The target is a SnoaL-like domain-containing protein, and the sequence shown may be one domain of it.

Target sequence: MLDRAGYERYLAAFNARDYDGVADFYVDPPRMEFFGIVITTREELKAFYAWLHSCVKETVSIHNFAASDTATAVDAIVRIEALRDLTRDELDAKGATGFFPIRAGEVQEIRQFIFYTTRAGQIEKVECALPPPLAA

Starting nanobody, numbered sequentially along the chain: DVQLVESGGGVVQPGGSLRLSCVASGYDSTIIMMGWYRQAPGKEREKVAHINYAGSPDYADSAKGRFTISRDESKNTVYLQMNSLRPEDTAAYYCRAGFYMKGDEYWGQGTLVTVSS

Co-folded model of the target and the binder:
Amino acid sequence: MLDRAGYERYLAAFNARDYDGVADFYVDPPRMEFFGIVITTREELKAFYAWLHSCVKETVSIHNFAASDTATAVDAIVRIEALRDLTRDELDAKGATGFFPIRAGEVQEIRQFIFYTTRAGQIEKVECALPPPLAA
Amino acid sequence: DVQLVESGGGVVQPGGSLRLSCVASGYDSTIIMMGWYRQAPGKEREKVAHINYAGSPDYADSAKGRFTISRDESKNTVYLQMNSLRPEDTAAYYCRAGFYMKGDEYWGQGTLVTVSS
Repeated sequence: MLDRAGYERYLAAFNARDYDGVADFYVDPPRMEFFGIVITTREELKAFYAWLHSCVKETVSIHNFAASDTATAVDAIVRIEALRDLTRDELDAKGATGFFPIRAGEVQEIRQFIFYTTRAGQIEKVECALPPPLAA
Repeated sequence: DVQLVESGGGVVQPGGSLRLSCVASGYDSTIIMMGWYRQAPGKEREKVAHINYAGSPDYADSAKGRFTISRDESKNTVYLQMNSLRPEDTAAYYCRAGFYMKGDEYWGQGTLVTVSS
């Protein structure tokens, strides 16, 4: 089971830019699909996050959490602060067809339901959905 | 087709106020952000303020304390209340929007704000 404590260690690896550590939370090969992006190897996963975090500061806050032996579900607030411009050409090169360009200094904050399919405590698949924002 | 229609620009004296409005229509997805950029003659377009999906505002340093961005209940209209206007705030002000799972960014045609004595 990927429980709350395990998931917090997963997020800490992101914050430390430890992409080998991030990848170790995934089965090999991993499957990630979000915003038009499809990642199917450990090398793609590490390269994607290294690239993404060179462009943005990403912070995930947990609003609510649930886990079972085969799933981890996070009601998350994802904050992205652009460190530099992220152009359509760069996004297209990564297959990120569902992302619009962002400009240096912009802050995006999106509530997301993030669903992790897990096997033996490792992430097999990541899926996202856009819920309504939290009530003010 | 997505349209962003700005209004509220004009000529004011230094220290004056203006309220800009932008109405989004024709979209088929959820608005993730709406906000305001500006471009003075000979300068690059720069962020002024935006409001994200969560309803949290974000301001450029030049706007903090003087400008307030807000959003209507339906979330398809944003306002920029500009107070204590200065000559350096003179620019074309553009509405910008981004949508969930859409790779395009959308701009209005702009509304001119002139601050002069």

Nothing here was measured: the structures are models, and each verdict on binding is a computed one, drawn from how a structure prediction model scored the interface.

## Variant 1: tyrosine 53 to valine

The first variant changed tyrosine 53, in the nanobody's CDR2, to valine, and it was predicted to bind far more weakly. In the starting design, Tyr53 lay against the target's Ile110, Leu130, Pro132 and Pro133, and its side chain hydrogen-bonded to the backbone of Pro131. With valine, the model no longer settled on a trustworthy arrangement. A likely reason is that valine is smaller and cannot make that hydrogen bond. The starting design remained the working design.

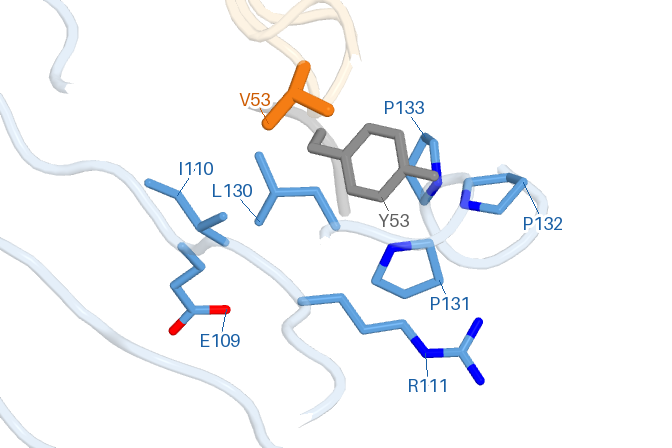
Tyrosine 53 to valine in close-up, with the old side chain in gray, the new one in orange and target residues including Ile110, Leu130 and Pro131 in blue. Here and below, any dashes link polar atoms that lie close in one sampled model; the text follows the consensus of the predictions, so the two can differ.

## Variant 2: methionine 33 to asparagine, with serine 56 to asparagine

This variant carried two mutations, one in CDR1 and one in CDR2. Together they ranked far lower than the working design, which stayed in place. Met33 had rested on the target's Phe100 and Gln108, while Ser56 only grazed Glu109. Neither contact could be read with confidence afterward. Swapping a greasy side chain for a polar one beside Phe100 may have hurt, but the pair was tested together, so the blame cannot be assigned.

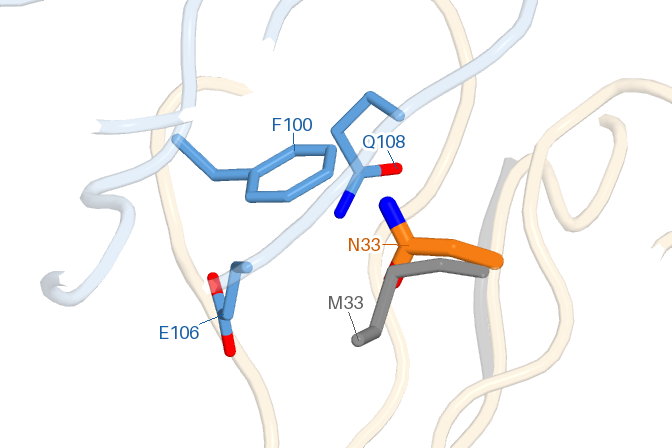
Methionine 33 to asparagine, laid onto the earlier design's pose, with the target's Phe100, Glu106 and Gln108.

## Variant 3: arginine 96 to asparagine

Next came arginine 96, in CDR3, changed to asparagine in the starting design. The mutation was predicted to be strongly deleterious and was dropped. Arg96 formed a salt bridge with the target's Glu106 and a side-chain hydrogen bond to the backbone of Pro101, though it also sat near the like-charged Arg103. The variant gave no dependable pose. Asparagine is polar but uncharged, so the loss of the salt bridge probably mattered.

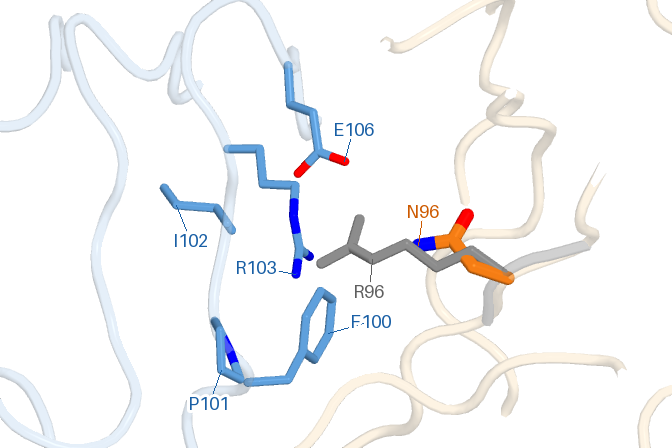
Arginine 96 to asparagine, laid onto the earlier design's pose, with the target's Pro101, Arg103 and Glu106.

## Variant 4: glycine 98 to aspartate

Glycine 98, also in CDR3, became aspartate. Predicted binding was much weaker, and the working design did not change. Gly98 had made only marginal contact with the target's Phe100, yet the model lost confidence in the whole arrangement. One plausible reading is that a bulkier, charged side chain was poorly suited to a spot beside an aromatic residue.

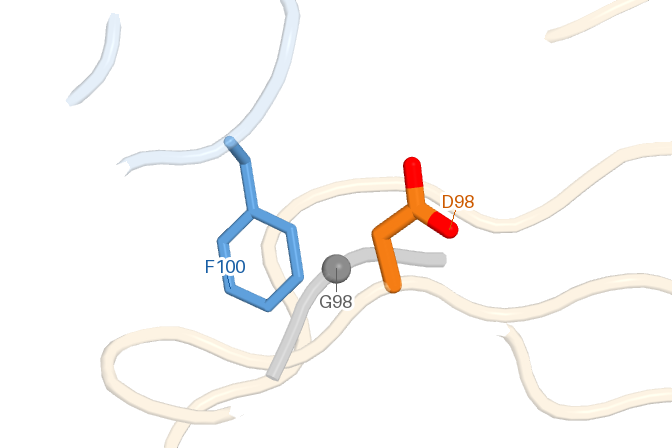
Glycine 98 to aspartate, shown beside the target's Phe100.

## Variant 5: asparagine 52 to glutamine

Here asparagine 52, in CDR2, was lengthened to glutamine, which carries the same amide group. The mutation was computed to be highly unfavorable, so Asn52 stayed. In the working design it came only lightly into contact with the target's Val107, Gln108 and Glu109, and the variant offered no reliable pose to compare. Those slight contacts do not explain so large a drop; the extra length may have been hard to fit.

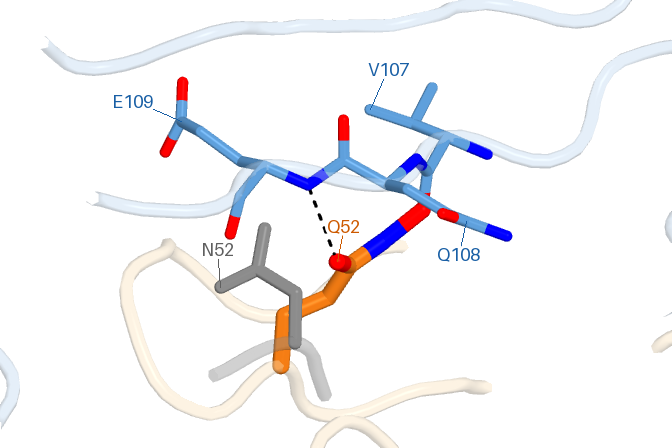
Asparagine 52 to glutamine, with the target's Val107, Gln108 and Glu109.

## Variant 6: tyrosine 53 to leucine

Position 53 came up again, this time with leucine, a larger greasy side chain than valine. The variant still ranked far below the working design and was set aside. The same Tyr53 contacts were at stake: the patch of Ile110, Leu130, Pro132 and Pro133, and the hydrogen bond to the backbone of Pro131. Again the model could not place the binder convincingly. Like valine, leucine has no polar group to replace that hydrogen bond, which is a reasonable explanation for both results.

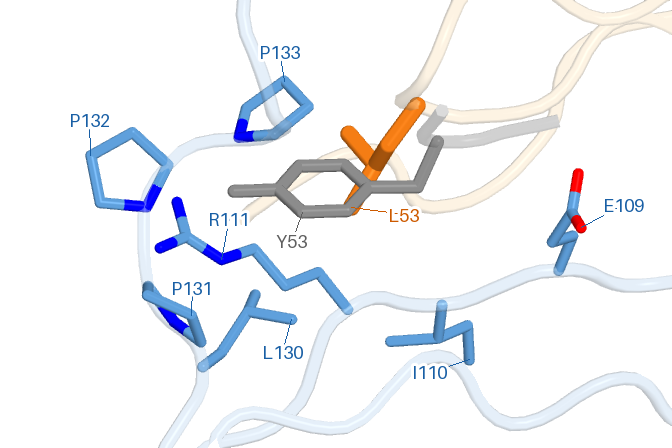
Tyrosine 53 to leucine, laid onto the earlier design's pose, with target residues including Ile110, Leu130 and Pro131.

## Variant 7: glutamate 105 to arginine

Glutamate 105, toward the end of CDR3, was changed to arginine, reversing its charge. This was predicted to weaken binding severely, and Glu105 was kept. It had formed a salt bridge with the target's Arg103 and rested against Pro101. The new pose could not be trusted, but an arginine here would probably repel Arg103 rather than attract it.

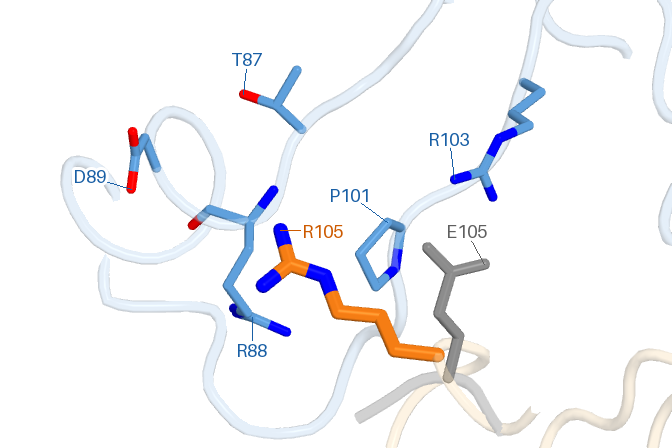
Glutamate 105 to arginine, laid onto the earlier design's pose, with target residues including Arg88, Pro101 and Arg103.

## Variant 8: alanine 54 to asparagine, with aspartate 58 to leucine

Two CDR2 mutations were made together in the starting design, and the pair was predicted to be neutral. It was not carried forward. Ala54 had lain against the target's Glu109; Asn54 instead made a side-chain hydrogen bond to that residue's backbone. Position 58 touched Val107 both before and after. Elsewhere, Met33 lost its contact with Gln108. Gains and losses may have offset each other, but the separate effects are unknown.

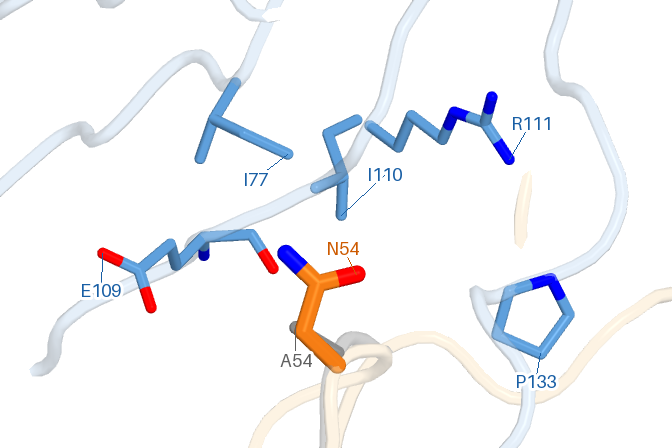
Alanine 54 to asparagine, with target residues including Ile77, Glu109 and Ile110.

## Variant 9: methionine 33 to leucine, with glycine 103 to proline

This variant paired a CDR1 mutation with one in CDR3. It was predicted to bind more tightly, and with both mutations it became the working design. Leu33 kept the contact with the target's Phe100 and met Glu106 instead of Gln108. Pro103 kept its backbone hydrogen bond to Arg88 but gave up the backbone pairing with Thr97. Nearby, the backbone of Lys102 now paired with that of Phe100, and Ile32 reached Gln108. Those new contacts may have helped, but the test does not show which mutation deserves the credit.

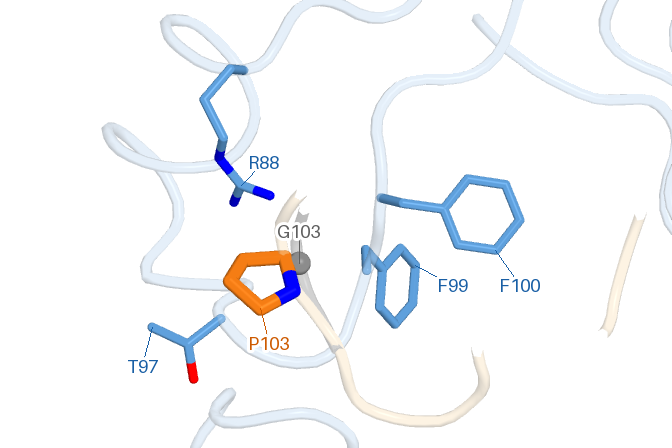
Glycine 103 to proline, with the target's Arg88, Thr97, Phe99 and Phe100.

## Variant 10: histidine 50 to tyrosine

On that new background, histidine 50 in CDR2 was changed to tyrosine. The variant ranked higher, and Tyr50 was carried forward. Both side chains lay against the target's Glu106 and hydrogen-bonded to the backbone of Val107. Meanwhile, Leu33 lost its firm contact with Phe100, and Tyr100 of the nanobody lost its contact with Phe35. The listed contacts therefore do not explain the gain, though tyrosine's larger aromatic side chain may simply have suited the site.

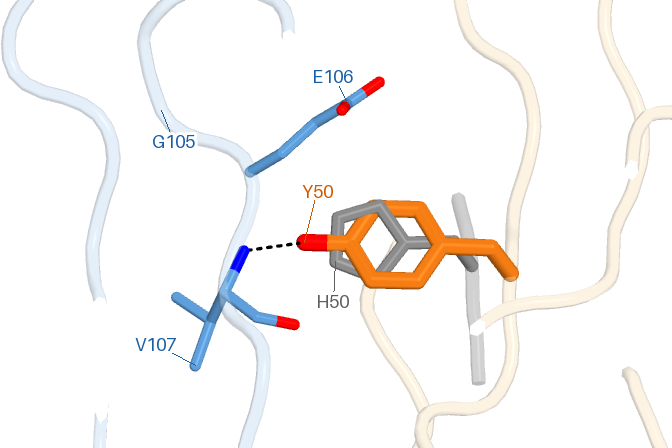
Histidine 50 to tyrosine, with the target's Gly105, Glu106 and Val107.

## Variant 11: tyrosine 50 to leucine, with tyrosine 53 to valine

Both CDR2 tyrosines of the working design were replaced at once. Predicted binding was far weaker, and both tyrosines were retained. Tyr50 had touched Glu106 and bonded to the backbone of Val107; Tyr53 had covered Ile110, Leu130 and Pro133 and bonded to the backbone of Pro131. No convincing pose survived. Neither replacement can make a side-chain hydrogen bond, a likely handicap. Valine at 53 had already failed by itself in the starting design, so this result says little about leucine at 50.

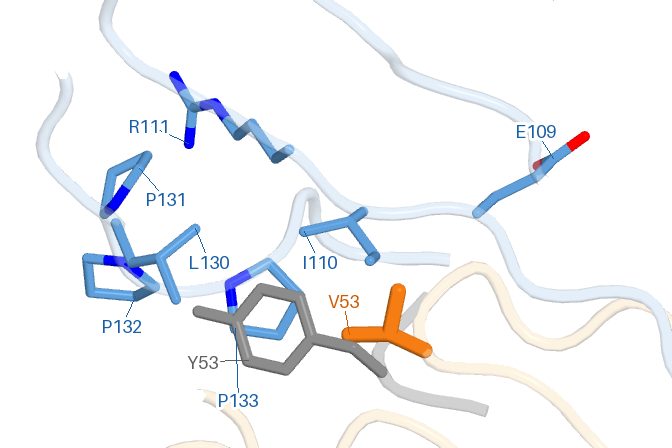
Tyrosine 53 to valine in the double variant, with target residues including Ile110, Leu130 and Pro131.

## Variant 12: alanine 54 to leucine

Alanine 54, in CDR2, was enlarged to leucine. The mutation was predicted to be deleterious, and alanine stayed. In the working design, Ala54 rested on the target's Glu109 and paired with it backbone to backbone. Leu54 touched more of the surface, adding Ile77, Ile110 and Arg111, but the backbone pairing was gone. The added bulk may have cost more through that lost bond than it gained in contact.

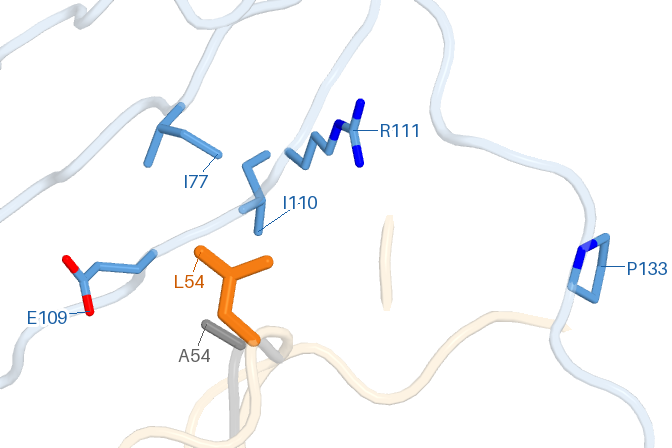
Alanine 54 to leucine, with target residues including Ile77, Glu109, Ile110 and Arg111.

## Variant 13: threonine 30 to isoleucine

In CDR1, threonine 30 was changed to isoleucine, a greasier side chain. The variant ranked far lower than the working design, which kept its threonine. Yet both residues rested on the target's Leu130, and no other contact change stood out. The contacts leave this large loss unexplained: added greasiness next to a greasy leucine might have been expected to help.

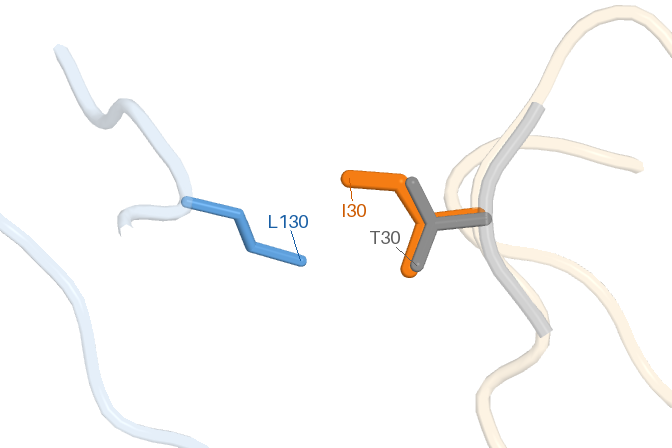
Threonine 30 to isoleucine, with the target's Leu130.

## Variant 14: alanine 54 to isoleucine

Position 54 was tried once more, now with isoleucine. Predicted binding was weaker, and Ala54 remained. Ile54 kept contact with the target's Glu109 and added Ile110, while the neighboring Asn52 gained a hydrogen bond to Glu109. The backbone pairing between position 54 and Glu109 was lost, just as with leucine. That shared loss, perhaps brought on by the bulkier side chain, is a plausible cause of both declines.

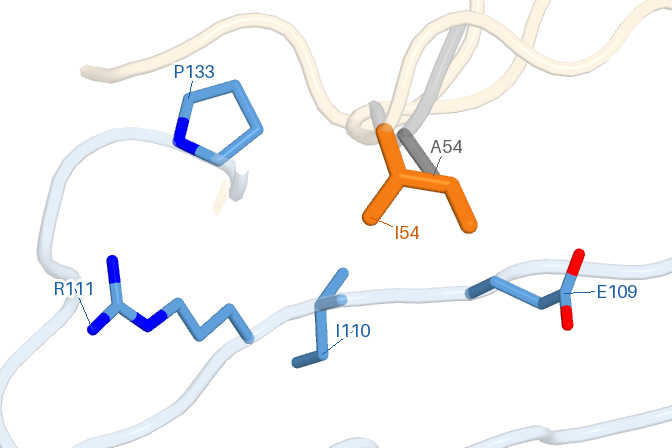
Alanine 54 to isoleucine, with the target's Glu109, Ile110, Arg111 and Pro133.

## Variant 15: leucine 33 to asparagine

Leucine 33, in CDR1, was changed to asparagine, this time as a single mutation. It was computed to be strongly unfavorable, and leucine was kept. In the working design Leu33 only skimmed the target's Phe100 and Glu106, so the lost contacts alone hardly account for the size of the drop, and the variant's pose was unreliable. The polarity of asparagine probably suited this position poorly, in line with the earlier double variant that carried it.

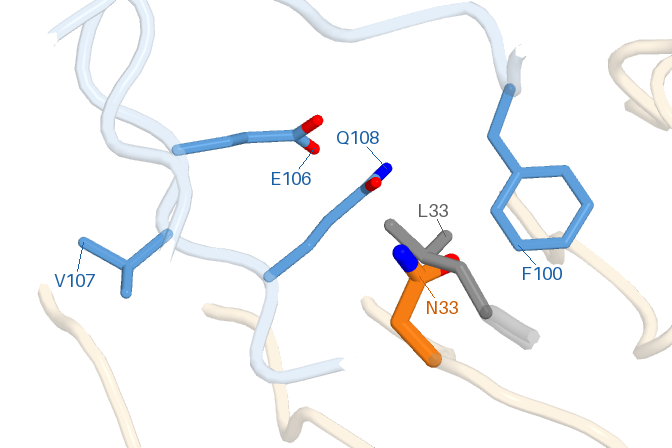
Leucine 33 to asparagine, with the target's Phe100, Glu106, Val107 and Gln108.

## Variant 16: arginine 96 to glutamate

Arginine 96, in CDR3, was now given the opposite charge. The glutamate variant was predicted to bind far more weakly, and Arg96 stayed in the working design. As before, the arginine formed a salt bridge with the target's Glu106 and bonded to the backbone of Pro101, despite the nearby Arg103. No credible pose emerged for the variant. Glutamate would be expected to repel Glu106, and the earlier asparagine could not form the salt bridge either, so both results fit a need for positive charge.

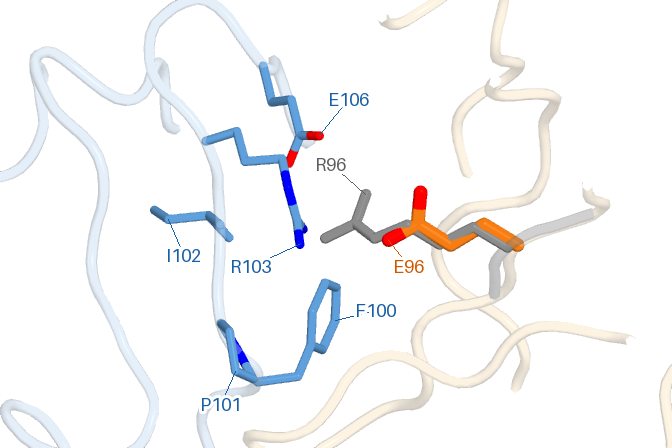
Arginine 96 to glutamate, laid onto the earlier design's pose, with target residues including Pro101, Arg103 and Glu106.

## Variant 17: isoleucine 32 to leucine

Isoleucine 32, in CDR1, was changed to its isomer leucine. The mutation was predicted to be beneficial and was taken into the working design. Ile32 had rested on the target's Phe100, Gln108 and Ile110. Leu32 kept Phe100 and Ile110, and its backbone now hydrogen-bonded to Gln108. Two neighbors also gained bonds: the Asn52 side chain to the backbone of Val107, and the Tyr53 backbone to Gln108. These added hydrogen bonds are a plausible source of the gain.

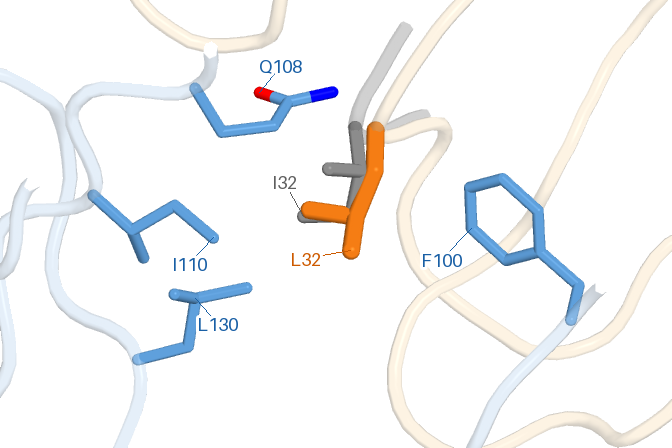
Isoleucine 32 to leucine, with the target's Phe100, Gln108, Ile110 and Leu130.

## The best design

The overall best was this last working design, with Leu32, Leu33, Tyr50 and Pro103. It was predicted to bind far more tightly than the starting nanobody, with a confidently modelled interface.

Final sequence: DVQLVESGGGVVQPGGSLRLSCVASGYDSTILLMGWYRQAPGKEREKVAYINYAGSPDYADSAKGRFTISRDESKNTVYLQMNSLRPEDTAAYYCRAGFYMKPDEYWGQGTLVTVSS

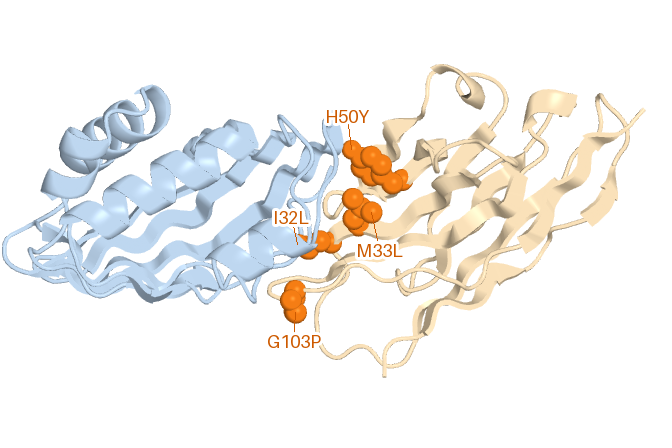
The whole final complex, with the target in pale blue, the nanobody in pale orange and the side chains that differ from the start as orange spheres.

## What this target wants from a binder

The predictions favor a binder that matches charge at one end of the site and combines greasy contact with hydrogen bonding at the other. In CDR3, position 96 should be positive to meet the target's Glu106, and position 105 negative to meet Arg103; neutral or reversed charge at 96, and reversed charge at 105, were predicted to be costly.

In CDR2, tyrosine is favored at 53, where it covers Ile110 and Leu130 and bonds to the backbone of Pro131; valine and leucine both fell far short. Tyrosine was also preferred to histidine at 50, while leucine there was never tested alone. Position 54 favors small alanine over leucine or isoleucine, and asparagine appeared tolerable there, though only alongside a second mutation. Asparagine at 52 should not be lengthened to glutamine.

In CDR1, leucine is favored at 32, and position 33 wants a greasy side chain, not asparagine. Threonine at 30 is best left alone, at least rather than changed to isoleucine, for reasons the contacts do not reveal. In CDR3, glycine 98 should not become aspartate. Proline at 103 belongs to the best design, but it arrived with Leu33, so its own value remains open.